Point mutations in a minibinder against hydroxymyristoyl-ACP dehydratase

The target is hydroxymyristoyl-ACP dehydratase from Pseudomonadota.

Target sequence: MDDASCGSFLIAADHPCLPGHFPGRPVVPGVVLLDEALALLFATRPGARLGSLRSVRFRLPVLPGQRVEVRQRSGEGAAVQLACRHDDETVLTASVILA

Starting binder sequence: MVKELFEDALKLLRILDEKGETIKSYGGEIEVDSDSEPAKLFQKAFKDVYEASRESDKYGLIYILMAYVFAILSAPPEERKKLFEKFEELIKEL

Backbone model:
Amino acid sequence: MDDASCGSFLIAADHPCLPGHFPGRPVVPGVVLLDEALALLFATRPGARLGSLRSVRFRLPVLPGQRVEVRQRSGEGAAVQLACRHDDETVLTASVILA
Amino acid sequence: MVKELFEDALKLLRILDEKGETIKSYGGEIEVDSDSEPAKLFQKAFKDVYEASRESDKYGLIYILMAYVFAILSAPPEERKKLFEKFEELIKEL
């Protein structure tokens, strides 16, 4: 069972979530990556909503300007596995239940 | 409404902090699953904030606050005082 692309995103250096509150930390917060990945997922599944977040793993840091590809894989029932990748390395994985 | 969500999260974060609970780290990777109270707090908070943030013009501040929730849950207890102070300060801006 091959996974399918949801598209990609990039967090610009001027993104509202980046300035000022984590000085000396040029890294995109993992929760922002997760938010963007979910937006792409739901664009591929009209009418679906986030039912629950079963798990998430933050594997590698992502810097502003780095493009992140999002892939999905259907599991049992309403379960979906997400993998976010930069340069063919997994930066984030998540398991969600759709509603 | 989003402010109330973060105020509720703060109460739970204080309880977990008193117990010394933290999200586990594995070789620099941080895993959040449903097996621990900190992970359950993160999962619930993220879902509620995700839904509430869809229509908000304060999206940036909301996700900065959410990043602080995660930071508190994953930091060693001795590093949390400053994080709590910043989190409480930012909630007032909502």

All structures and effects on binding described here are computed predictions rather than measurements.

The first mutant, G60W, is predicted to leave binding unchanged from the parent sequence, meaning the best design so far (here the starting binder). Gly60, in the binder's third helix, only grazes target Pro16 and Cys17, whereas tryptophan rests against Pro16. Losses elsewhere may offset this gain, including the hydrogen bond from binder Tyr68 to the backbone of target His21. The mutation is not kept.

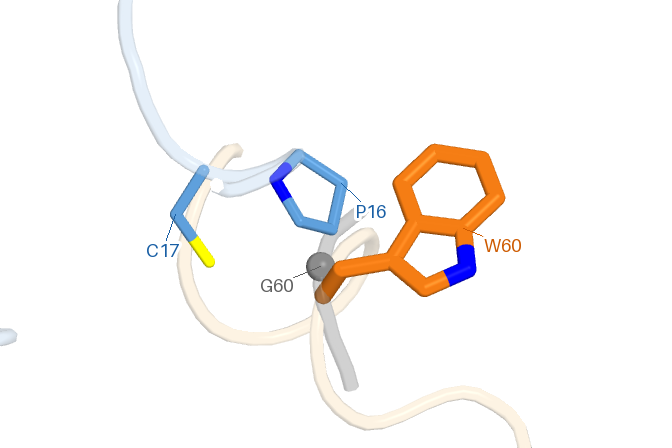
G60W beside target Pro16 and Cys17, with the old side chain in gray, the new one in orange and target residues in blue. In every panel, a dashed line is a polar contact in that particular model; a bond that most other predictions lack is treated as absent in the text.

The G60P mutant looks, in the model, like neither a better nor a worse binder than the parent sequence. Proline also meets target Pro16, while binder Tyr68 again loses its hydrogen bond and binder Tyr50 its contact with target Asp35. Covering Pro16 appears to bring no net benefit with either ring, and Gly60 stays.

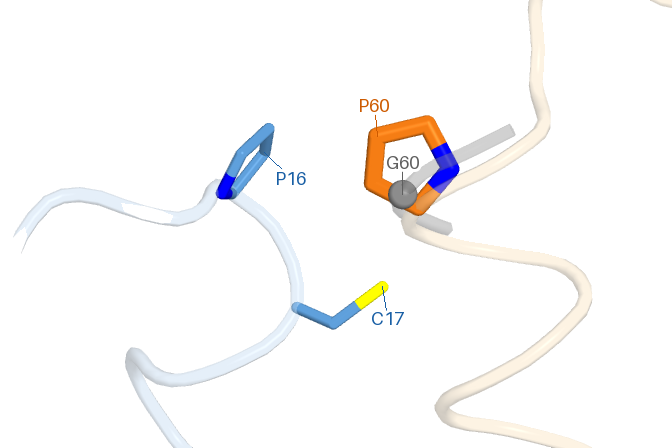
G60P beside target Pro16 and Cys17.

With E31V, predicted binding improves. Glu31, on the binder's strand, lies against target Arg57 and forms a salt bridge with it; valine keeps the packing without the charge pair. Binder Gln43 gains a hydrogen bond to the backbone of target Leu53, and binder Tyr68 now leans on target His21. Valine favors extended backbones, so it may steady the strand that pairs with the target. E31V enters the parent sequence.

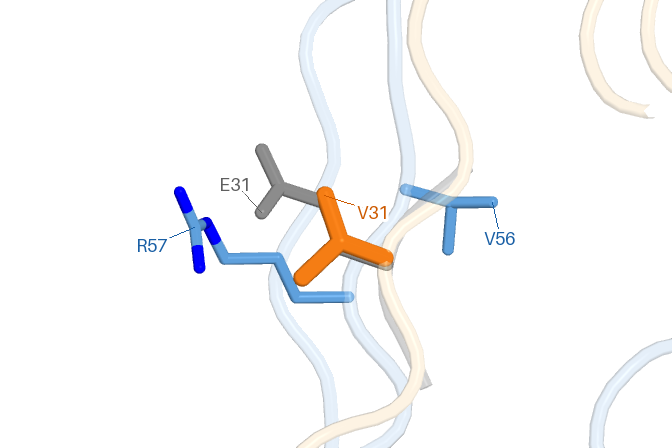
E31V with target Val56 and Arg57.

S34E, when placed in the parent sequence, shifts predicted binding sharply for the worse. Ser34, in a binder loop, only brushes target Arg54. Glutamate forms a salt bridge with that arginine, but binder Phe42 loses contact with target Val56. An exposed charge pair may be poor compensation for disturbed nonpolar packing. Ser34 is retained.

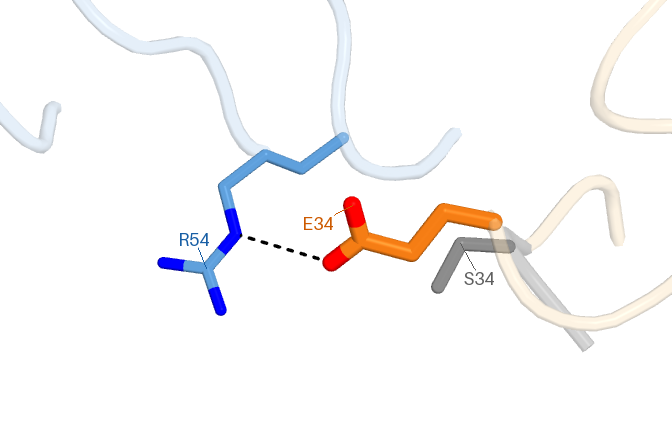
S34E with target Arg54.

Next to the parent sequence, the Q43N mutant is predicted to bind far worse. Gln43, in the binder's second helix, hydrogen bonds to the backbone of target Leu53 and Arg54. Asparagine has the same amide on a shorter arm, apparently too short, and scarcely reaches Leu53. Binder Phe42 and Lys47 also lose their contacts with target Leu53 and Gly51, respectively. Gln43 stays.

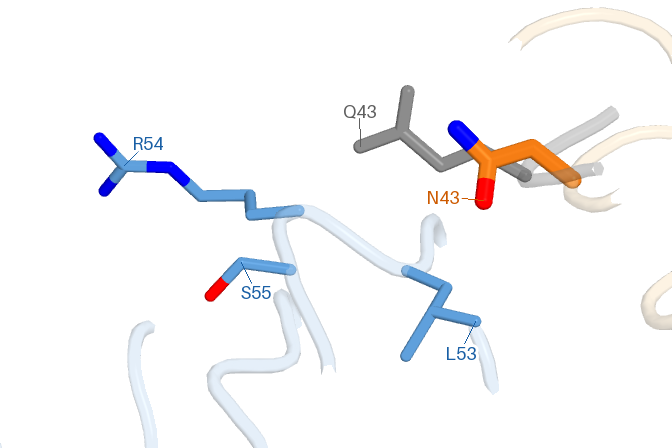
Q43N with target Leu53, Arg54 and Ser55.

For A67L, the predicted result is much weaker binding. Ala67, in the binder's third helix, sits against target Pro29, and with leucine there the binder cannot be reliably placed on the target. The space probably suits a methyl group but not a larger, branched side chain. The mutation is dropped.

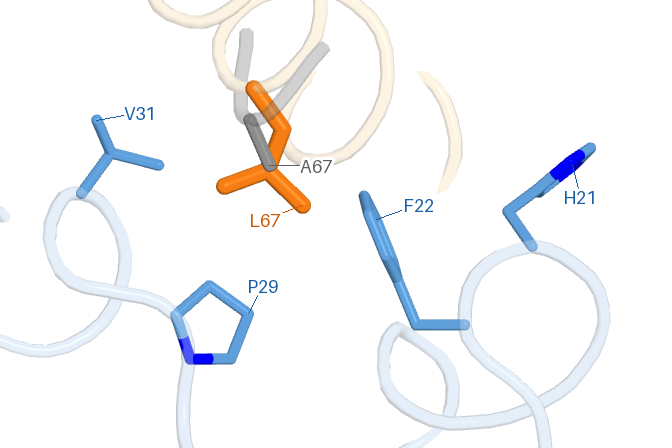
A67L with target His21, Phe22, Pro29 and Val31.

The D33E mutant is modelled as a far worse binder than the parent sequence. Binder Asp33, in the loop after the strand, makes only glancing contact with target Arg54 and Ser55, yet lengthening it leaves the binding mode uncertain. Such slight contacts do not explain the loss. Asp33 remains.

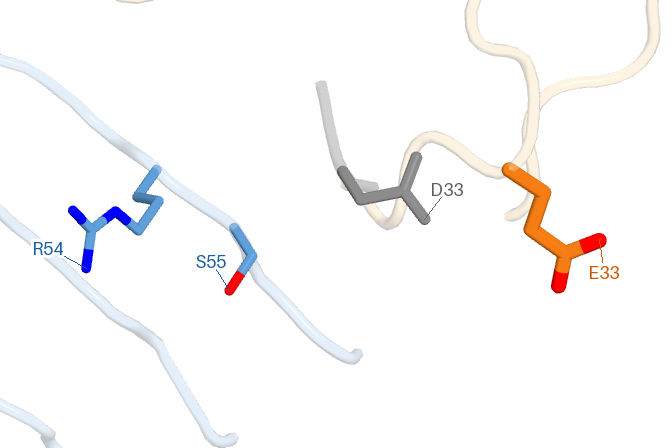
D33E, laid onto the parent sequence's pose, near target Arg54 and Ser55.

With K47G, predicted binding weakens greatly. Lys47, in the binder's second helix, lies along target Leu50 and Gly51, and the mutant yields no dependable complex. Glycine removes that packing surface and also tends to destabilize helices, so either effect could be responsible. Lys47 is kept.

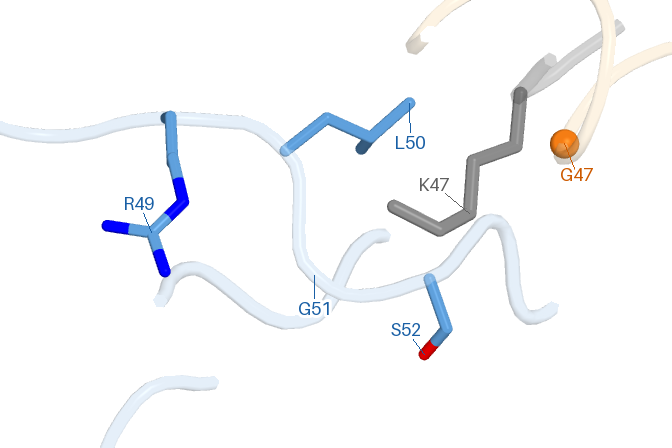
K47G with target Arg49, Leu50, Gly51 and Ser52.

R54D, introduced into the parent sequence, has a strongly unfavorable effect on computed binding. Binder Arg54, further along the second helix, forms a salt bridge with target Asp35. Aspartate would set like charges near each other, which may be why no convincing bound arrangement emerges. The arginine stays.

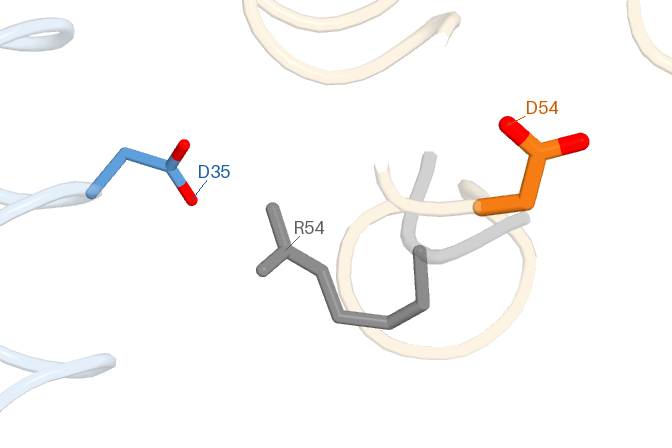
Binder mutation R54D with target Asp35.

Compared with the parent sequence, the Y63N mutant is expected to bind worse. Tyr63, in the binder's third helix, covers target Val31 and Asp35 and hydrogen bonds to the latter. Asparagine touches target Val32 instead. Binder Arg54 also loses its salt bridge to Asp35, and binder Phe42 parts from target Val56 and Phe58. Tyrosine seems to offer a reach and breadth that the small amide lacks, and it is retained.

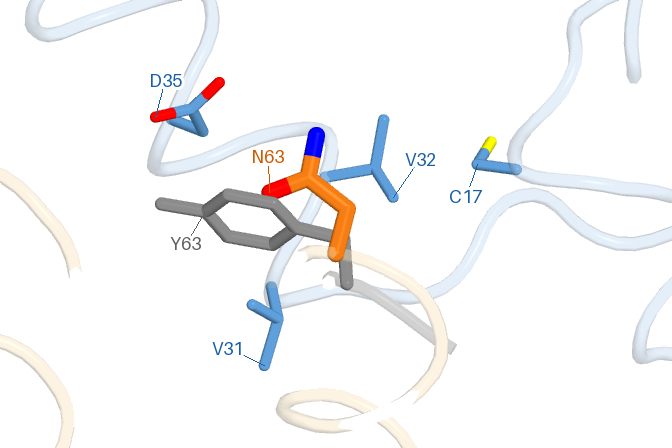
Y63N with target Cys17, Val31, Val32 and Asp35.

In short, F46V is predicted to make binding much worse. Phe46, in the binder's second helix, occupies a nonpolar patch formed by target Val31, Leu34, Leu38, Leu50 and Leu53. The mutant has no well-defined position on the target, presumably because valine, although hydrophobic, is too small to span this patch. The mutation is discarded.

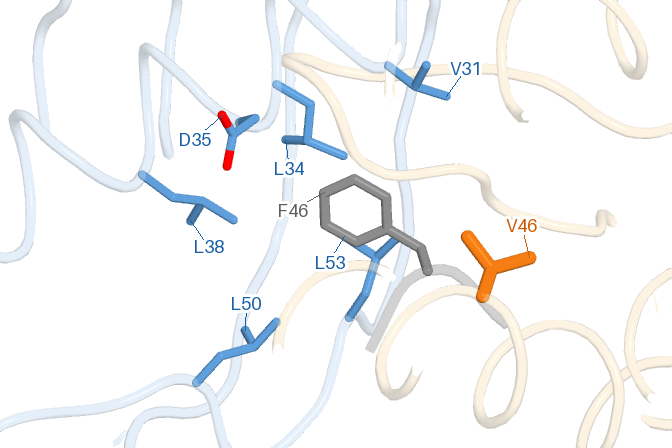
F46V, laid onto the parent sequence's pose, with target Val31, Leu34, Asp35, Leu38, Leu50 and Leu53.

The I23L mutant looks like a better binder than the parent sequence in the prediction. Position 23 lies in a binder loop, where neither isoleucine nor leucine keeps steady contact with the target. Elsewhere, binder Phe42 loses contact with target Val56, so that contact is evidently dispensable and is unlikely by itself to account for the S34E result. The contacts do not explain the gain. I23L joins E31V in the parent sequence.

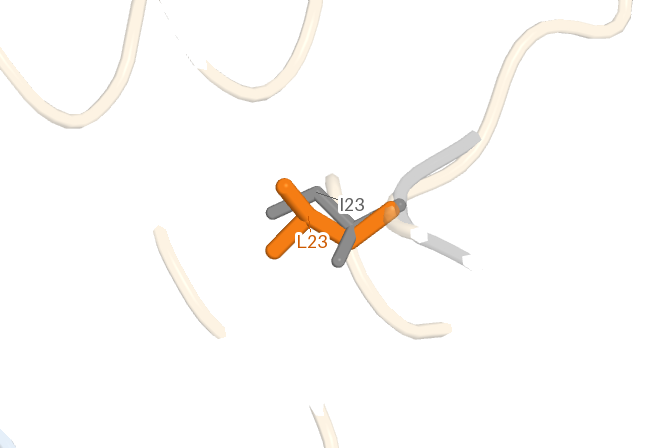
I23L, with no target residue close enough to be drawn.

With F70L, predicted binding holds steady. Phe70, in the binder's third helix, rests on target Phe58; leucine preserves this contact and also reaches target Val31. The site appears to accept an aliphatic side chain as readily as an aromatic one. With no clear gain, Phe70 stays.

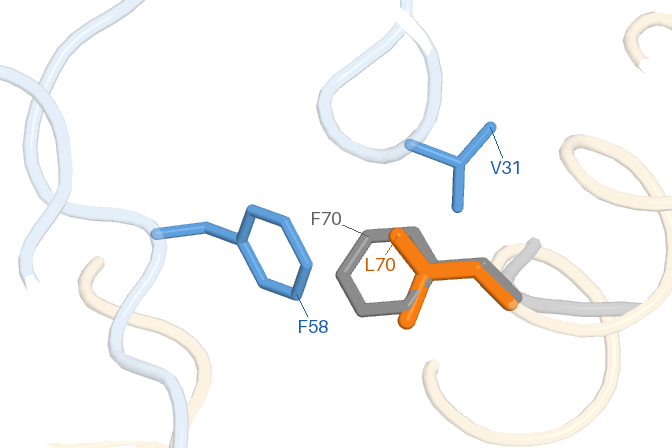
F70L with target Val31 and Phe58.

A67L, when placed in the parent sequence that now carries I23L, again lowers predicted binding severely. Binder Ala67 still fits against target Pro29, and leucine again gives no trustworthy complex. The repeat supports the inference that room here is tight, and alanine is kept.

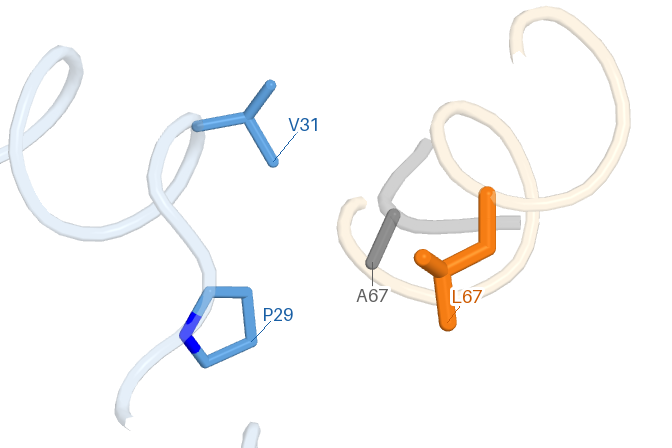
A67L with target Pro29 and Val31.

Next to the parent sequence, the Y50H mutant is computed to bind far worse. Tyr50, in the binder's second helix, contacts target Asp35, Leu38, Phe42 and Leu50. Histidine keeps the nonpolar partners and hydrogen bonds to Asp35, but the binder's strand loosens. Binder Ile30 loses its backbone hydrogen bond with target Phe58, and binder Glu29 and Val31 leave target Arg59 and Arg57, respectively. The smaller, more polar ring may seat the binder differently, at the expense of strand pairing. Tyr50 remains.

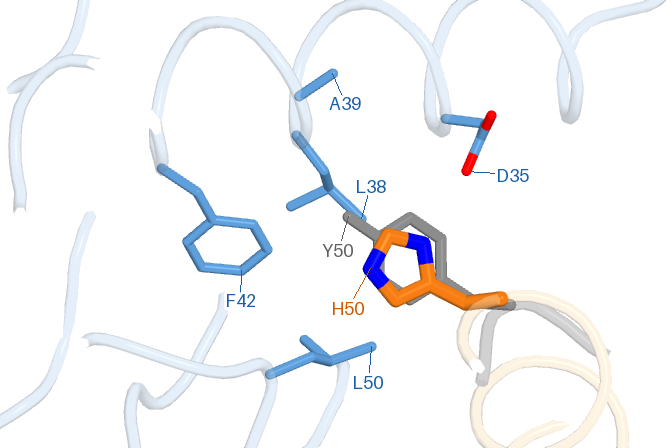
Y50H with target Asp35, Leu38, Ala39, Phe42 and Leu50.

The prediction for S25M is much worse binding. Neither serine nor methionine at this binder loop position touches the target consistently, and binder Gln43 even gains packing against target Leu53. The contacts offer no explanation, though an effect on the loop's shape is possible. The mutation is not carried forward.

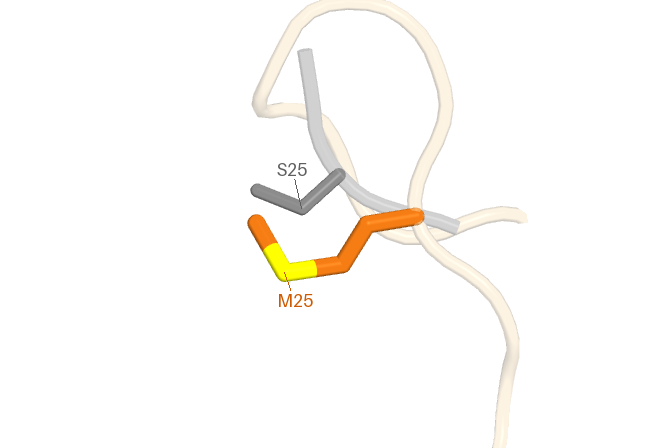
S25M, with no target residue close enough to be drawn.

The I30V mutant is modelled as about equal to the parent sequence. Ile30, on the binder's strand, both touches target Phe58 and shares a backbone hydrogen bond with it. Valine gives up the packing but keeps the bond, suggesting that backbone pairing matters more here than the extra carbon. The parent sequence is unchanged.

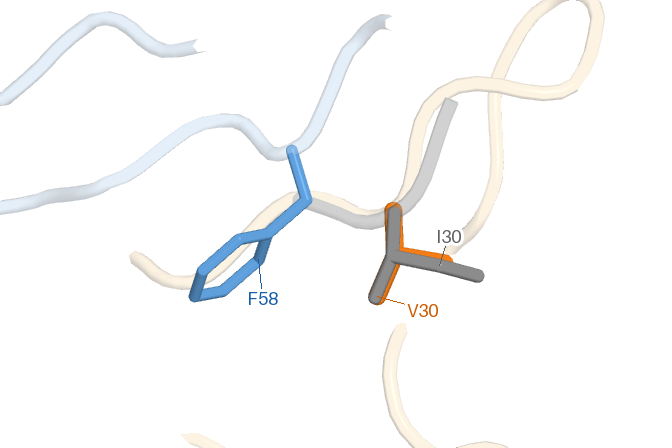
I30V with target Phe58.

With V32T, predicted binding falls steeply. Binder Val32, also on the strand, pairs with the backbone of target Val56 and packs against that residue. Threonine keeps the pairing but trades the packing for a further hydrogen bond to the same backbone. Binder Phe42 leaves target Leu53, and binder Phe46 exchanges target Leu50 for target Val31. A hydroxyl seems a poor substitute for a methyl group in this nonpolar setting. Valine is retained.

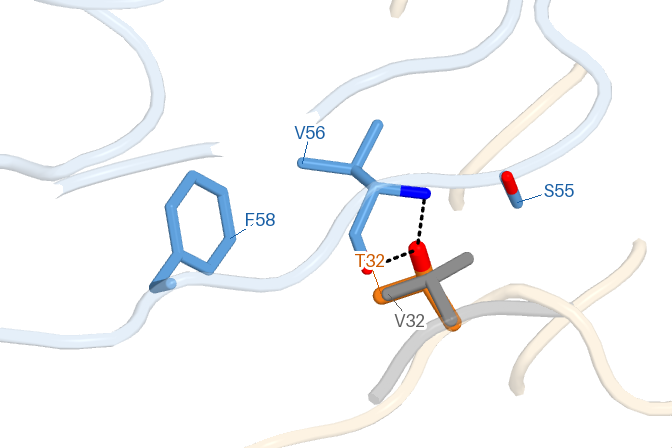
Binder mutation V32T with target Ser55, Val56 and Phe58.

V32A, placed in the parent sequence, also shifts predicted binding far in the unfavorable direction. Alanine preserves the backbone hydrogen bond with target Val56 but no longer packs against it. Binder Phe42 picks up contact with Val56, while binder Gln43 exchanges its hydrogen bond to target Leu53 for simple packing. Together with V32T, this suggests that backbone pairing is insufficient here without valine's nonpolar bulk. The mutation is not kept.

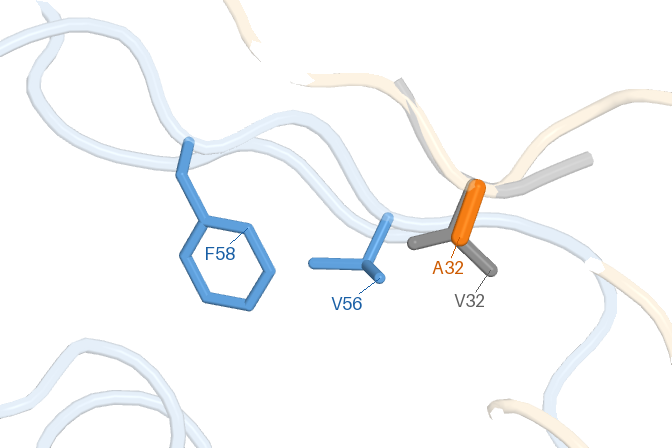
Binder mutation V32A with target Val56 and Phe58.

The best design overall is I23L+E31V, which has a confidently modelled interface and is predicted to bind far better than the starting binder.

Final binder sequence: MVKELFEDALKLLRILDEKGETLKSYGGEIVVDSDSEPAKLFQKAFKDVYEASRESDKYGLIYILMAYVFAILSAPPEERKKLFEKFEELIKEL

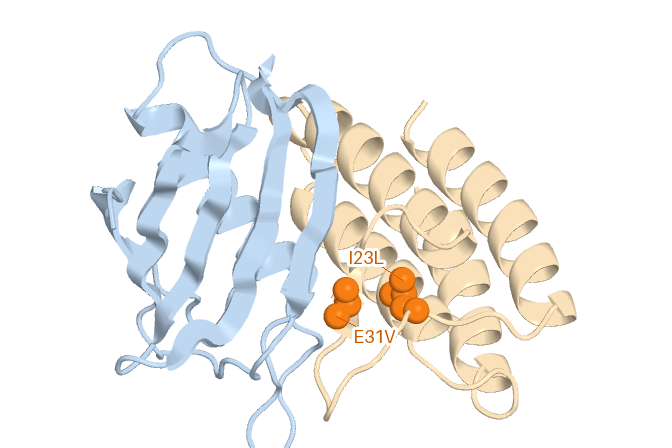
The final complex, with the target in pale blue, the binder in pale orange and the side chains changed by I23L+E31V as orange spheres.

The predictions favor a binder that pairs a short strand with target Val56 and Phe58 and lays helices over the neighboring nonpolar surface. On that binder strand, position 30 accepts isoleucine or valine, position 31 does better with valine than with a salt-bridging glutamate, and position 32 calls for valine over a smaller or more polar residue. In the second helix, the favored residues are a glutamine at 43 long enough to reach the target backbone, a large hydrophobic ring at 46 for the leucine-rich patch, lysine rather than glycine at 47, and tyrosine rather than histidine at 50. Target Asp35 is served by hydrogen bonds from binder Tyr59 and Tyr63. Arginine is strongly preferred to aspartate at nearby binder position 54, although its salt bridge is not evident in the final model. In the third helix, position 67 is best kept small against target Pro29, whereas 70 takes phenylalanine or leucine and 60 tolerates very different shapes.

The predictions disfavor shortening the side chains at binder positions 32, 43, 46, 47, 50 and 63, and they give no assurance that a new salt bridge or hydrogen bond will help. The binder's loops also matter despite having little contact with the target: leucine is favored at 23, while methionine at 25 and glutamate at 33 or 34 are best avoided.